The target is a bacterial polymerase nucleotidyl transferase domain-containing protein.

Target sequence: MPADLAYDEKGMGVDETLLNEIVRRVLSVARPDRIILFGSAATGQMTKDSDIDLLIVEPEPPNTRERSVEILHALVDIAYPFDVIVMRTERFERTKRFIGGIAYPANKYGRVIYEAA

Starting binder sequence: GKIRIRIKIRLLPDENDPNDTYFFRIKFVIRYPDGTFLEFSIDIPASDNPDAETLAFTLLFVLFGLANGFDVTVEFKDGTVTIKFIRDDDDDDQ

Backbone model:
Amino acid sequence: MPADLAYDEKGMGVDETLLNEIVRRVLSVARPDRIILFGSAATGQMTKDSDIDLLIVEPEPPNTRERSVEILHALVDIAYPFDVIVMRTERFERTKRFIGGIAYPANKYGRVIYEAA
Amino acid sequence: GKIRIRIKIRLLPDENDPNDTYFFRIKFVIRYPDGTFLEFSIDIPASDNPDAETLAFTLLFVLFGLANGFDVTVEFKDGTVTIKFIRDDDDDDQ
């Protein structure tokens, strides 16, 4: 079965133009080393009830909760719901292989849409 | 058309608290029949028994949805509880 044909009939994934705009807006307020798309958007299993899950891996965010709000504000004009989680790079690297948090599914099934040089 | 509500419950570490505490992020997305949506979230500090609190939140939302005439589904996946409410809006079909 051609999974791409059955799967993309109505744009069930996030198109590249939208991904580029997401990256641009996140970078306008944050200095991440990675932006990871995870959840149903990354696995191609979006429904009309889905939001876009983003994990923002940043070395030295001053406050991860406040940073997530800043990023949501930067995305506000995109007419699509986002769920933004900011994680320090040290915690992501330490926990990405252990089941029980969001770092694991983001690392294993996520799609890196930005990585700093 | 249908009104759709999605509630996600996630237990997240509070990385700025030196006591290594956790909080719940409860994210709401309400999708109206005309294609518009409303989204918001709340952060609630977790106690010493976050598993019991997760169950309590889940039951509360399920009961609220059923009491208000919604069809309710629940999914537990990758540390996230997702609760979906679906109900017909009799006043407006596009």

All structures and all gains, losses and neutral effects described here are computed rather than measured.

## Mutant 1

With aspartate in place of Asn16 and isoleucine in place of Val29, the binder's predicted affinity increases. Loop residue 16 trades a hydrogen bond to target Asn63 for hydrogen bonding to Thr64 and a salt bridge with Arg88. On strand 2, the larger Ile29 reaches target Asp51 as well as Pro81. Either mutation may contribute, and this mutant becomes the reference on which further mutations are made.

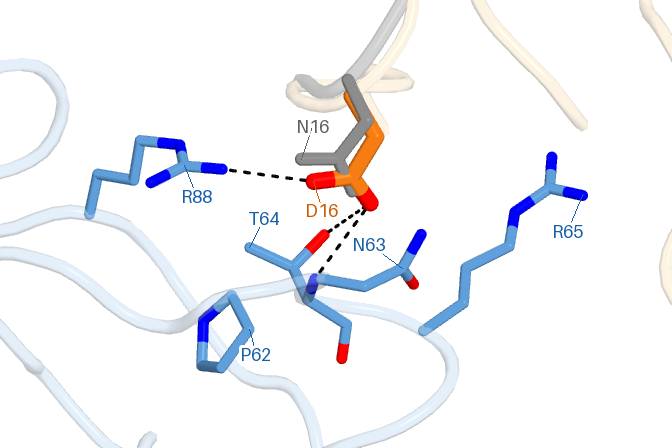
Aspartate (orange) in place of binder Asn16 (gray), with target residues including Asn63, Thr64 and Arg88 (blue). Dashes in these pictures mark polar contacts in a single prediction; the discussion ignores those that don't recur across predictions.

## Mutant 2

Serine in place of Asp16, leucine in place of Phe37 and threonine in place of Asp78 greatly reduce predicted binding. Ser16 loses the bonds to target Thr64 and Arg88, while Leu37 covers only Pro81 of the target's Ala79–Pro81 patch. New contacts from Thr78 to target Ile99 and Gly100 apparently cannot compensate.

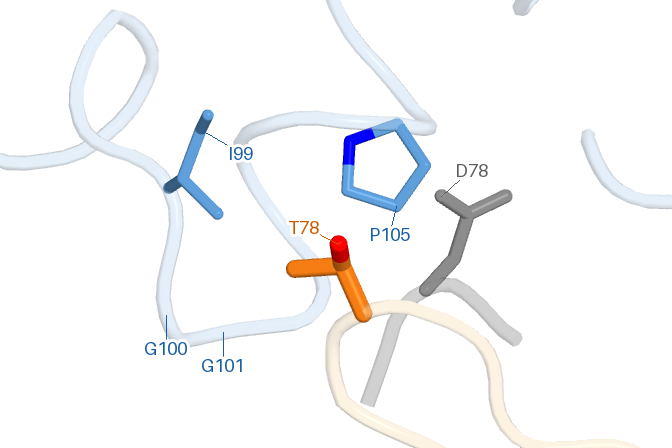
Threonine in place of Asp78, with target Ile99, Gly100 and Pro105.

## Mutant 3

Lysine in place of Arg4 and glutamine in place of Asp16 give a poorer predicted binder. Lys4 still pairs with target Asp49 but lies near the positive Lys48. Neutral Gln16 gives up the bonds to target Thr64 and Arg88, a plausible source of the decline.

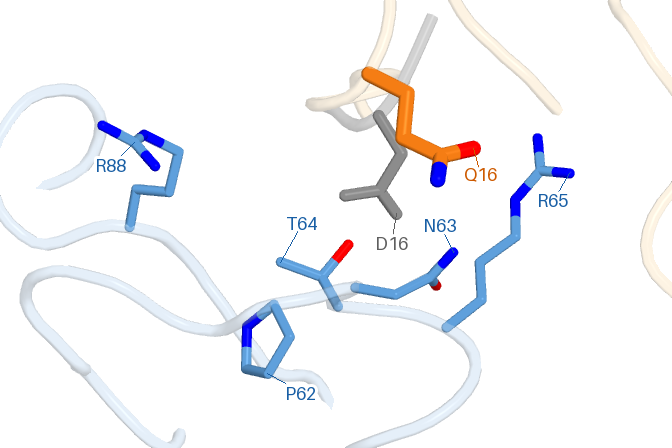
Glutamine in place of Asp16, with target Asn63, Thr64 and Arg88.

## Mutant 4

With histidine in place of Arg4, tyrosine in place of Lys8 and asparagine in place of Asp16, predicted affinity decreases sharply. Each mutation removes a charge that forms a salt bridge in the reference. The complex cannot be modelled reliably, so the new contacts are unknown.

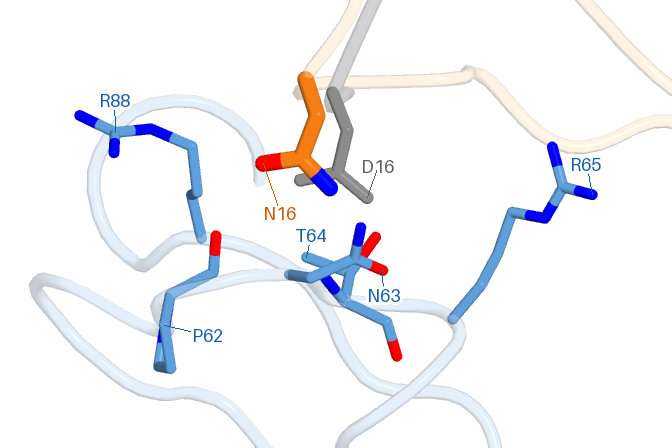
Asparagine in place of Asp16, with target Asn63, Thr64 and Arg88.

## Mutant 5

Asparagine in place of Arg6, tryptophan in place of Arg10 and glutamine in place of Lys77 are predicted to impair binding severely. On strand 1, Trp10 retains contact with target Phe38 but cannot replace arginine's salt bridges to Asp53 and Asp83. This seems the main cost, since Asn6 preserves the hydrogen bond to the target's Asp49 backbone and residue 77 is peripheral.

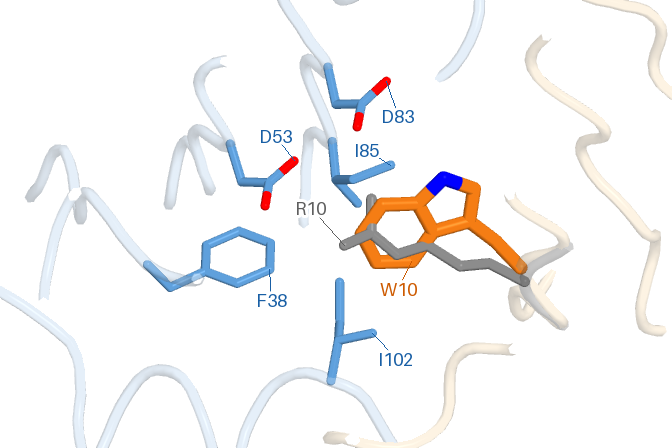
Tryptophan in place of Arg10, with target Phe38, Asp53 and Asp83.

## Mutant 6

With arginine in place of Lys8, tyrosine in place of Pro13 and serine in place of Lys27, predicted binding is reduced. Arg8 keeps lysine's salt bridges, and Tyr13 still rests against target Arg91. However, the short Ser27 loses the hydrogen bond to the target's Phe82 backbone, and binder Glu15 no longer pairs with target Arg91.

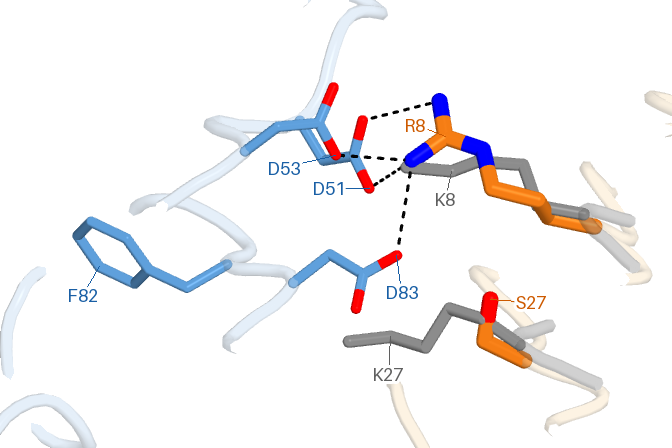
Arginine in place of Lys8 and serine in place of Lys27, with target Asp51, Asp53, Phe82 and Asp83.

## Mutant 7

Leucine in place of Lys27, glutamine in place of Glu39 and isoleucine in place of Thr58 yield a better predicted binder. Leu27 lies against target Asp83 and gives up the hydrogen bond to the Phe82 backbone, which Gln39 now supplies from the binder's strand 3. This exchange may add packing while keeping the backbone satisfied, although helix residue Ile58, without a lasting target contact, could contribute indirectly. This mutant becomes the reference.

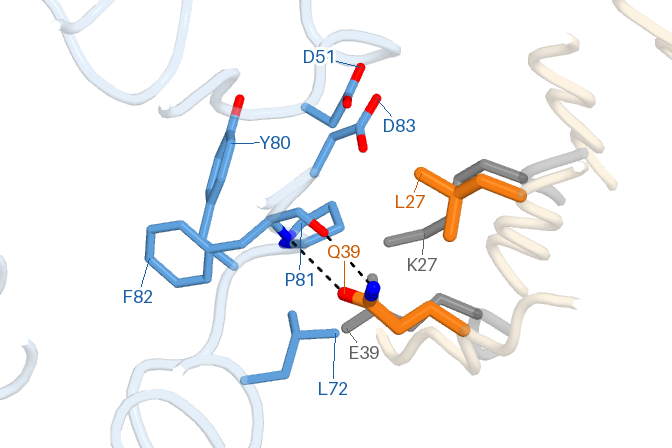
Glutamine in place of Glu39 and leucine in place of Lys27, with target Pro81, Phe82 and Asp83.

## Mutant 8

With asparagine in place of Leu27, lysine in place of Arg31 and lysine in place of Asp78, predicted affinity decreases greatly. Asn27 only grazes target Asp83, and Lys31 keeps its hydrogen bonds but leaves target Pro81. The lost packing may outweigh Lys78's new contacts with target Ile99 and Tyr104.

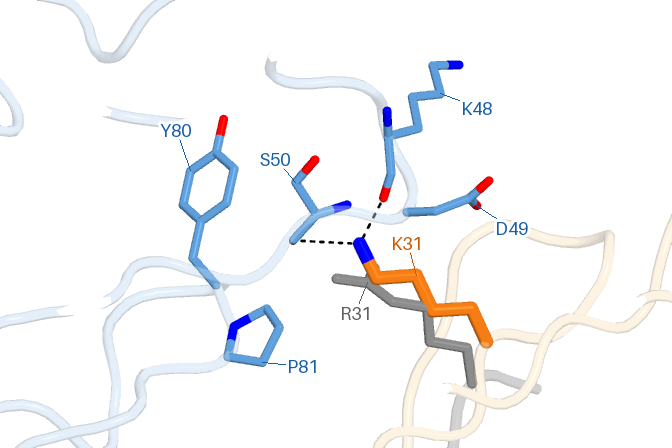
Lysine in place of Arg31, with target Lys48, Ser50 and Pro81.

## Mutant 9

Histidine in place of Phe24 and alanine in place of Gly79 are predicted to impair binding. Neither position contacts the target consistently, before or after, so direct contacts do not explain the result. An effect on the binder's fold is possible.

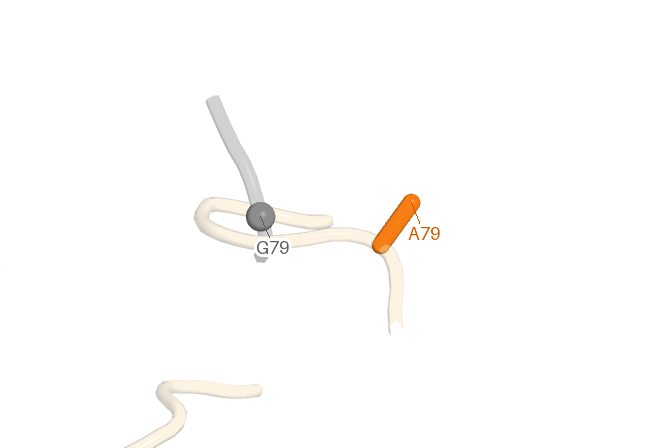
Alanine in place of Gly79, with the old binder overlaid on the new pose and no target residue nearby.

## Mutant 10

With leucine in place of Arg6 and lysine in place of Thr82, predicted binding is essentially unchanged. Leu6 loses the hydrogen bond to the target's Asp49 backbone, suggesting that it is dispensable, and binder residue 82 stays off the interface. Neither mutation is retained.

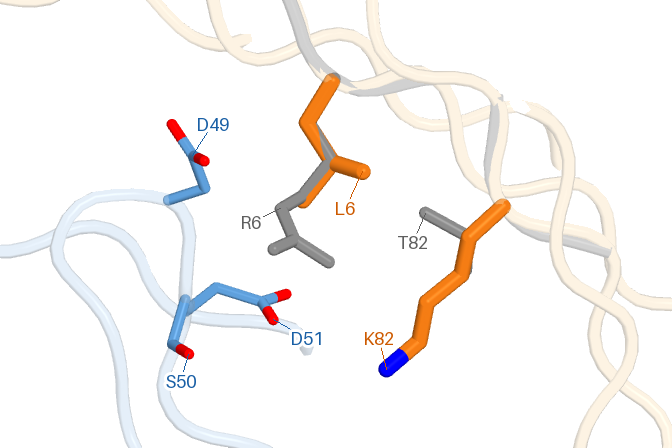
Leucine in place of Arg6 and lysine in place of Thr82, with target Asp49, Ser50 and Asp51.

## Mutant 11

Aspartate in place of Glu15 and leucine in place of Arg25 make a poorer predicted binder. The shorter Asp15 keeps the salt bridge to target Arg91 but not that to Arg88, so reach may matter in this loop. Leu25 removes a positive charge near target Arg65 but makes little contact itself.

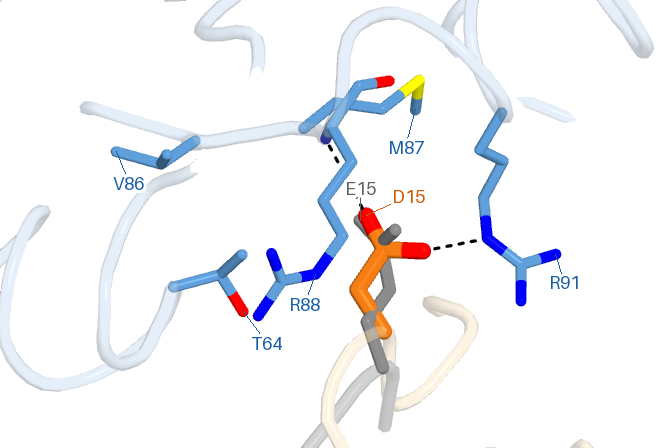
Aspartate in place of Glu15, with target Thr64, Arg88 and Arg91.

## Mutant 12

With tyrosine in place of Phe23, glutamine in place of Arg25 and isoleucine in place of Gln39, predicted binding is strongly reduced. Tyr23 still meets target Arg65, and Gln25 makes only marginal contacts. Likelier causes are that nonpolar Ile39 loses the hydrogen bond to target Phe82 and that binder Arg10 disengages from target Phe38 and Asp53.

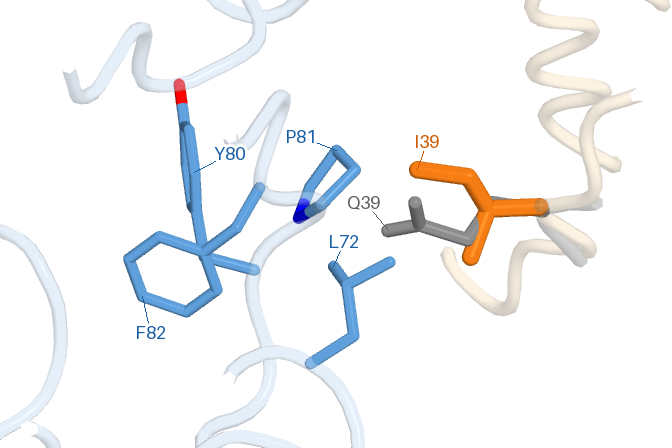
Isoleucine in place of Gln39, with target Pro81 and Phe82.

## Mutant 13

Aspartate in place of Arg6, glutamine in place of Phe23 and leucine in place of Phe37 produce a much poorer predicted binder. Without the aromatic rings, packing is lost between residue 23 and target Arg65, and between residue 37 and target Ala79 and Tyr80. Asp6 also brings a possibly unfavorable negative charge near target Asp49.

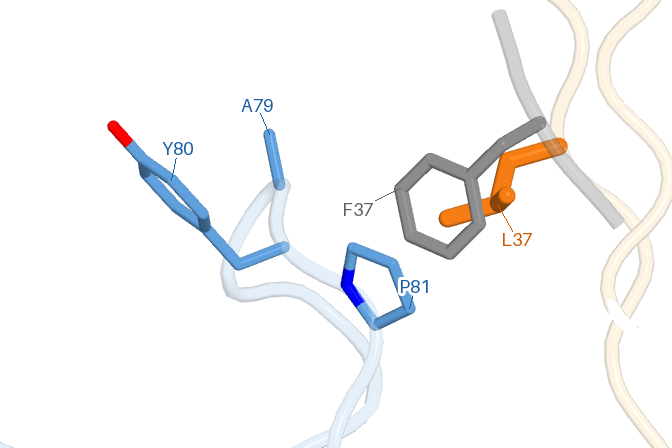
Leucine in place of Phe37, with target Ala79, Tyr80 and Pro81.

## Mutant 14

Leucine in place of Phe23 and proline in place of Asp43 leave predicted affinity about the same. Target Arg65 loses the ring packing and salt bridge from these positions, perhaps offset by new salt bridges from binder Asp16, Arg6 and Arg25 to target Arg65, Asp51 and Asp83, respectively. The reference is kept.

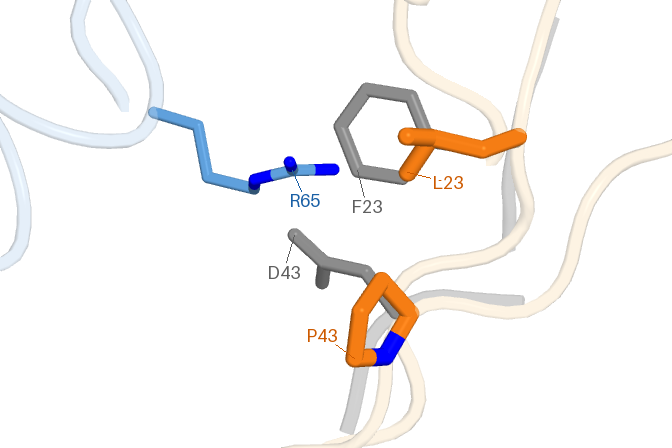
Leucine in place of Phe23 and proline in place of Asp43, with target Arg65.

## Mutant 15

With leucine in place of Arg6, isoleucine in place of Lys8 and aspartate in place of Glu15, predicted affinity decreases steeply. Ile8 forfeits salt bridges to target Asp51, Asp53 and Asp83, and Asp15 again loses the one to target Arg88. Because Leu6 is tolerated in mutant 10, these losses probably dominate.

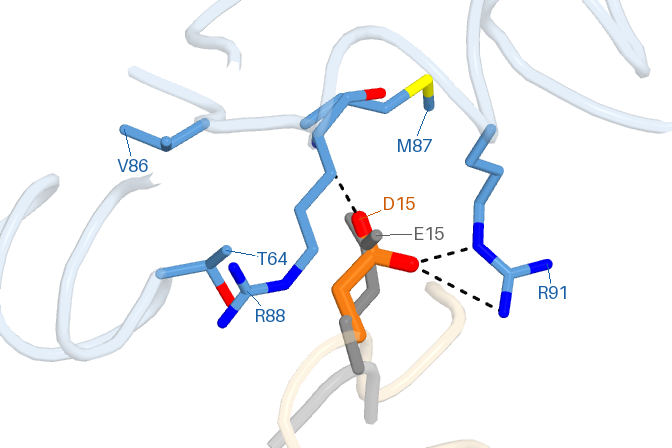
Aspartate in place of Glu15, beside target Thr64, Arg88 and Arg91.

## Mutant 16

Methionine in place of Arg10 and leucine in place of Phe37 are predicted to impair binding greatly. Uncharged Met10 touches target Asp83 but loses arginine's salt bridges and its packing against target Phe38 and Ile85. Leu37 again misses target Ala79 and Tyr80. The two effects cannot be separated.

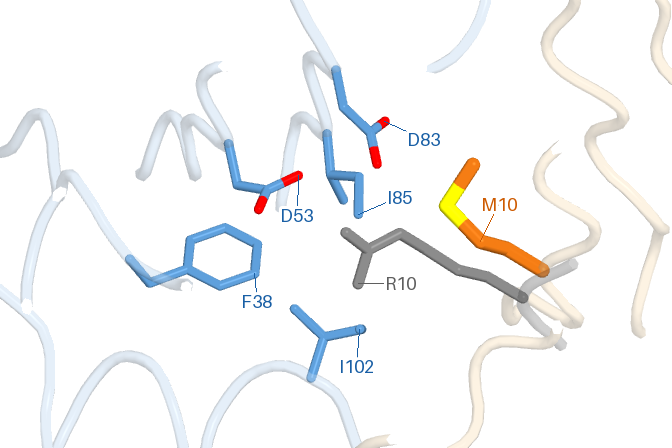
Methionine in place of Arg10, with target Phe38, Asp53, Asp83 and Ile85.

## Mutant 17

With aspartate in place of Glu53 and valine in place of Thr54, predicted binding is roughly unchanged. Both positions lie in the binder's helix and form no persistent target contact in either version. The mutations are not carried forward.

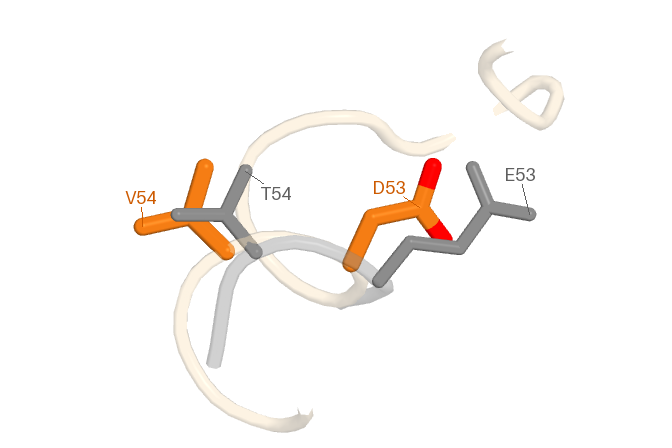
Aspartate in place of Glu53 and valine in place of Thr54, with no target residue nearby.

## Mutant 18

Glutamate in place of Phe23, tyrosine in place of Arg25 and phenylalanine in place of Ile29 give a far poorer predicted binder. Tyr25 gains packing against target Arg65 and Ile85, but Glu23 scarcely reaches Arg65, and binder Asp14 loses its salt bridge there. Phe29 exchanges target Asp51 for Phe82. The added rings may unsettle the fit of strand 2.

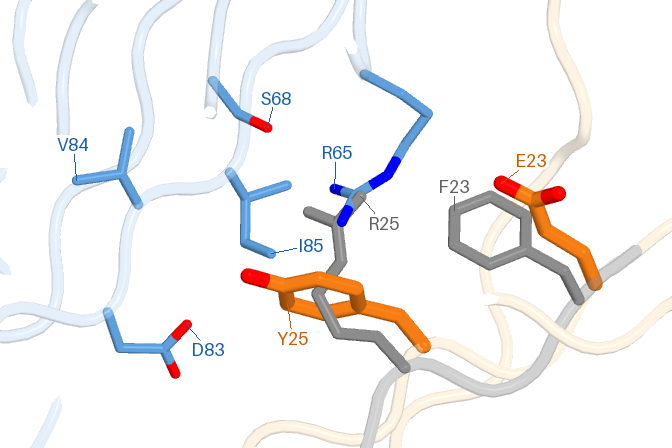
Tyrosine in place of Arg25 and glutamate in place of Phe23, with target Arg65 and Ile85.

## Mutant 19

With tyrosine in place of Asp14, lysine in place of Leu27 and isoleucine in place of Arg31, predicted binding is greatly reduced. Tyr14 loses the salt bridge to target Arg65, and the Ile31 side chain cannot hydrogen-bond to the target backbone at Lys48 and Ser50. Lys27 regains its bond to target Phe82, apparently too little to compensate.

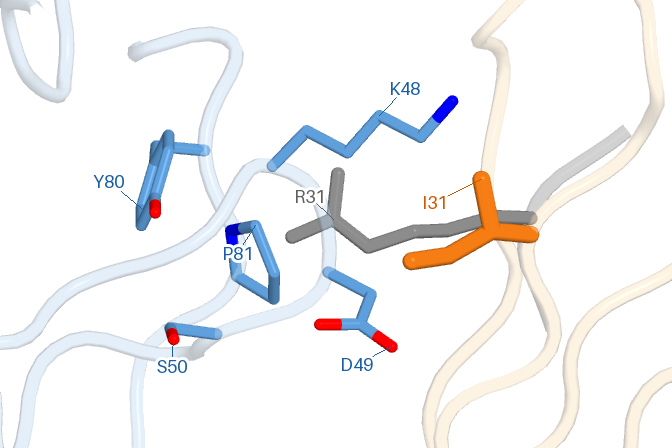
Isoleucine in place of Arg31, with target Lys48, Asp49 and Ser50.

## Final design and target preferences

Mutant 7 is the best design overall and a far better predicted binder than the start. It carries Asp16, Leu27, Ile29, Gln39 and Ile58, and its interface is modelled with confidence.

Final binder sequence: GKIRIRIKIRLLPDEDDPNDTYFFRILFIIRYPDGTFLQFSIDIPASDNPDAETLAFILLFVLFGLANGFDVTVEFKDGTVTIKFIRDDDDDDQ

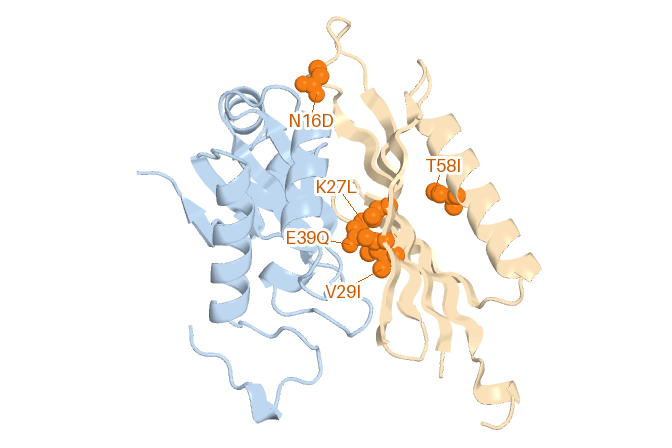
The final complex, with the target pale blue, the binder pale orange and side chains that differ from the start as orange spheres.

Because every mutant combines mutations, preferences at single positions are inferences. The predictions favor matched charges in two regions: binder Lys8 and Arg10 against the target's acidic cluster of Asp51, Asp53 and Asp83, and a binder loop of Asp14, Glu15 and Asp16 against target Arg65, Arg88 and Arg91. Along target residues 79–83, they favor aliphatic side chains at binder positions 27 and 29 and an aromatic ring at 37, with Arg31 and Gln39 donating hydrogen bonds to the target backbone.

The predictions disfavor neutralizing those charges, shortening Glu15, replacing Phe37 with leucine, or making positions 31 and 39 nonpolar. Binder positions 6, 23, 43, 53, 54 and 82 tolerate some substitutions, but the result for Phe24 and Gly79 suggests that lying outside the interface does not make a residue free to change.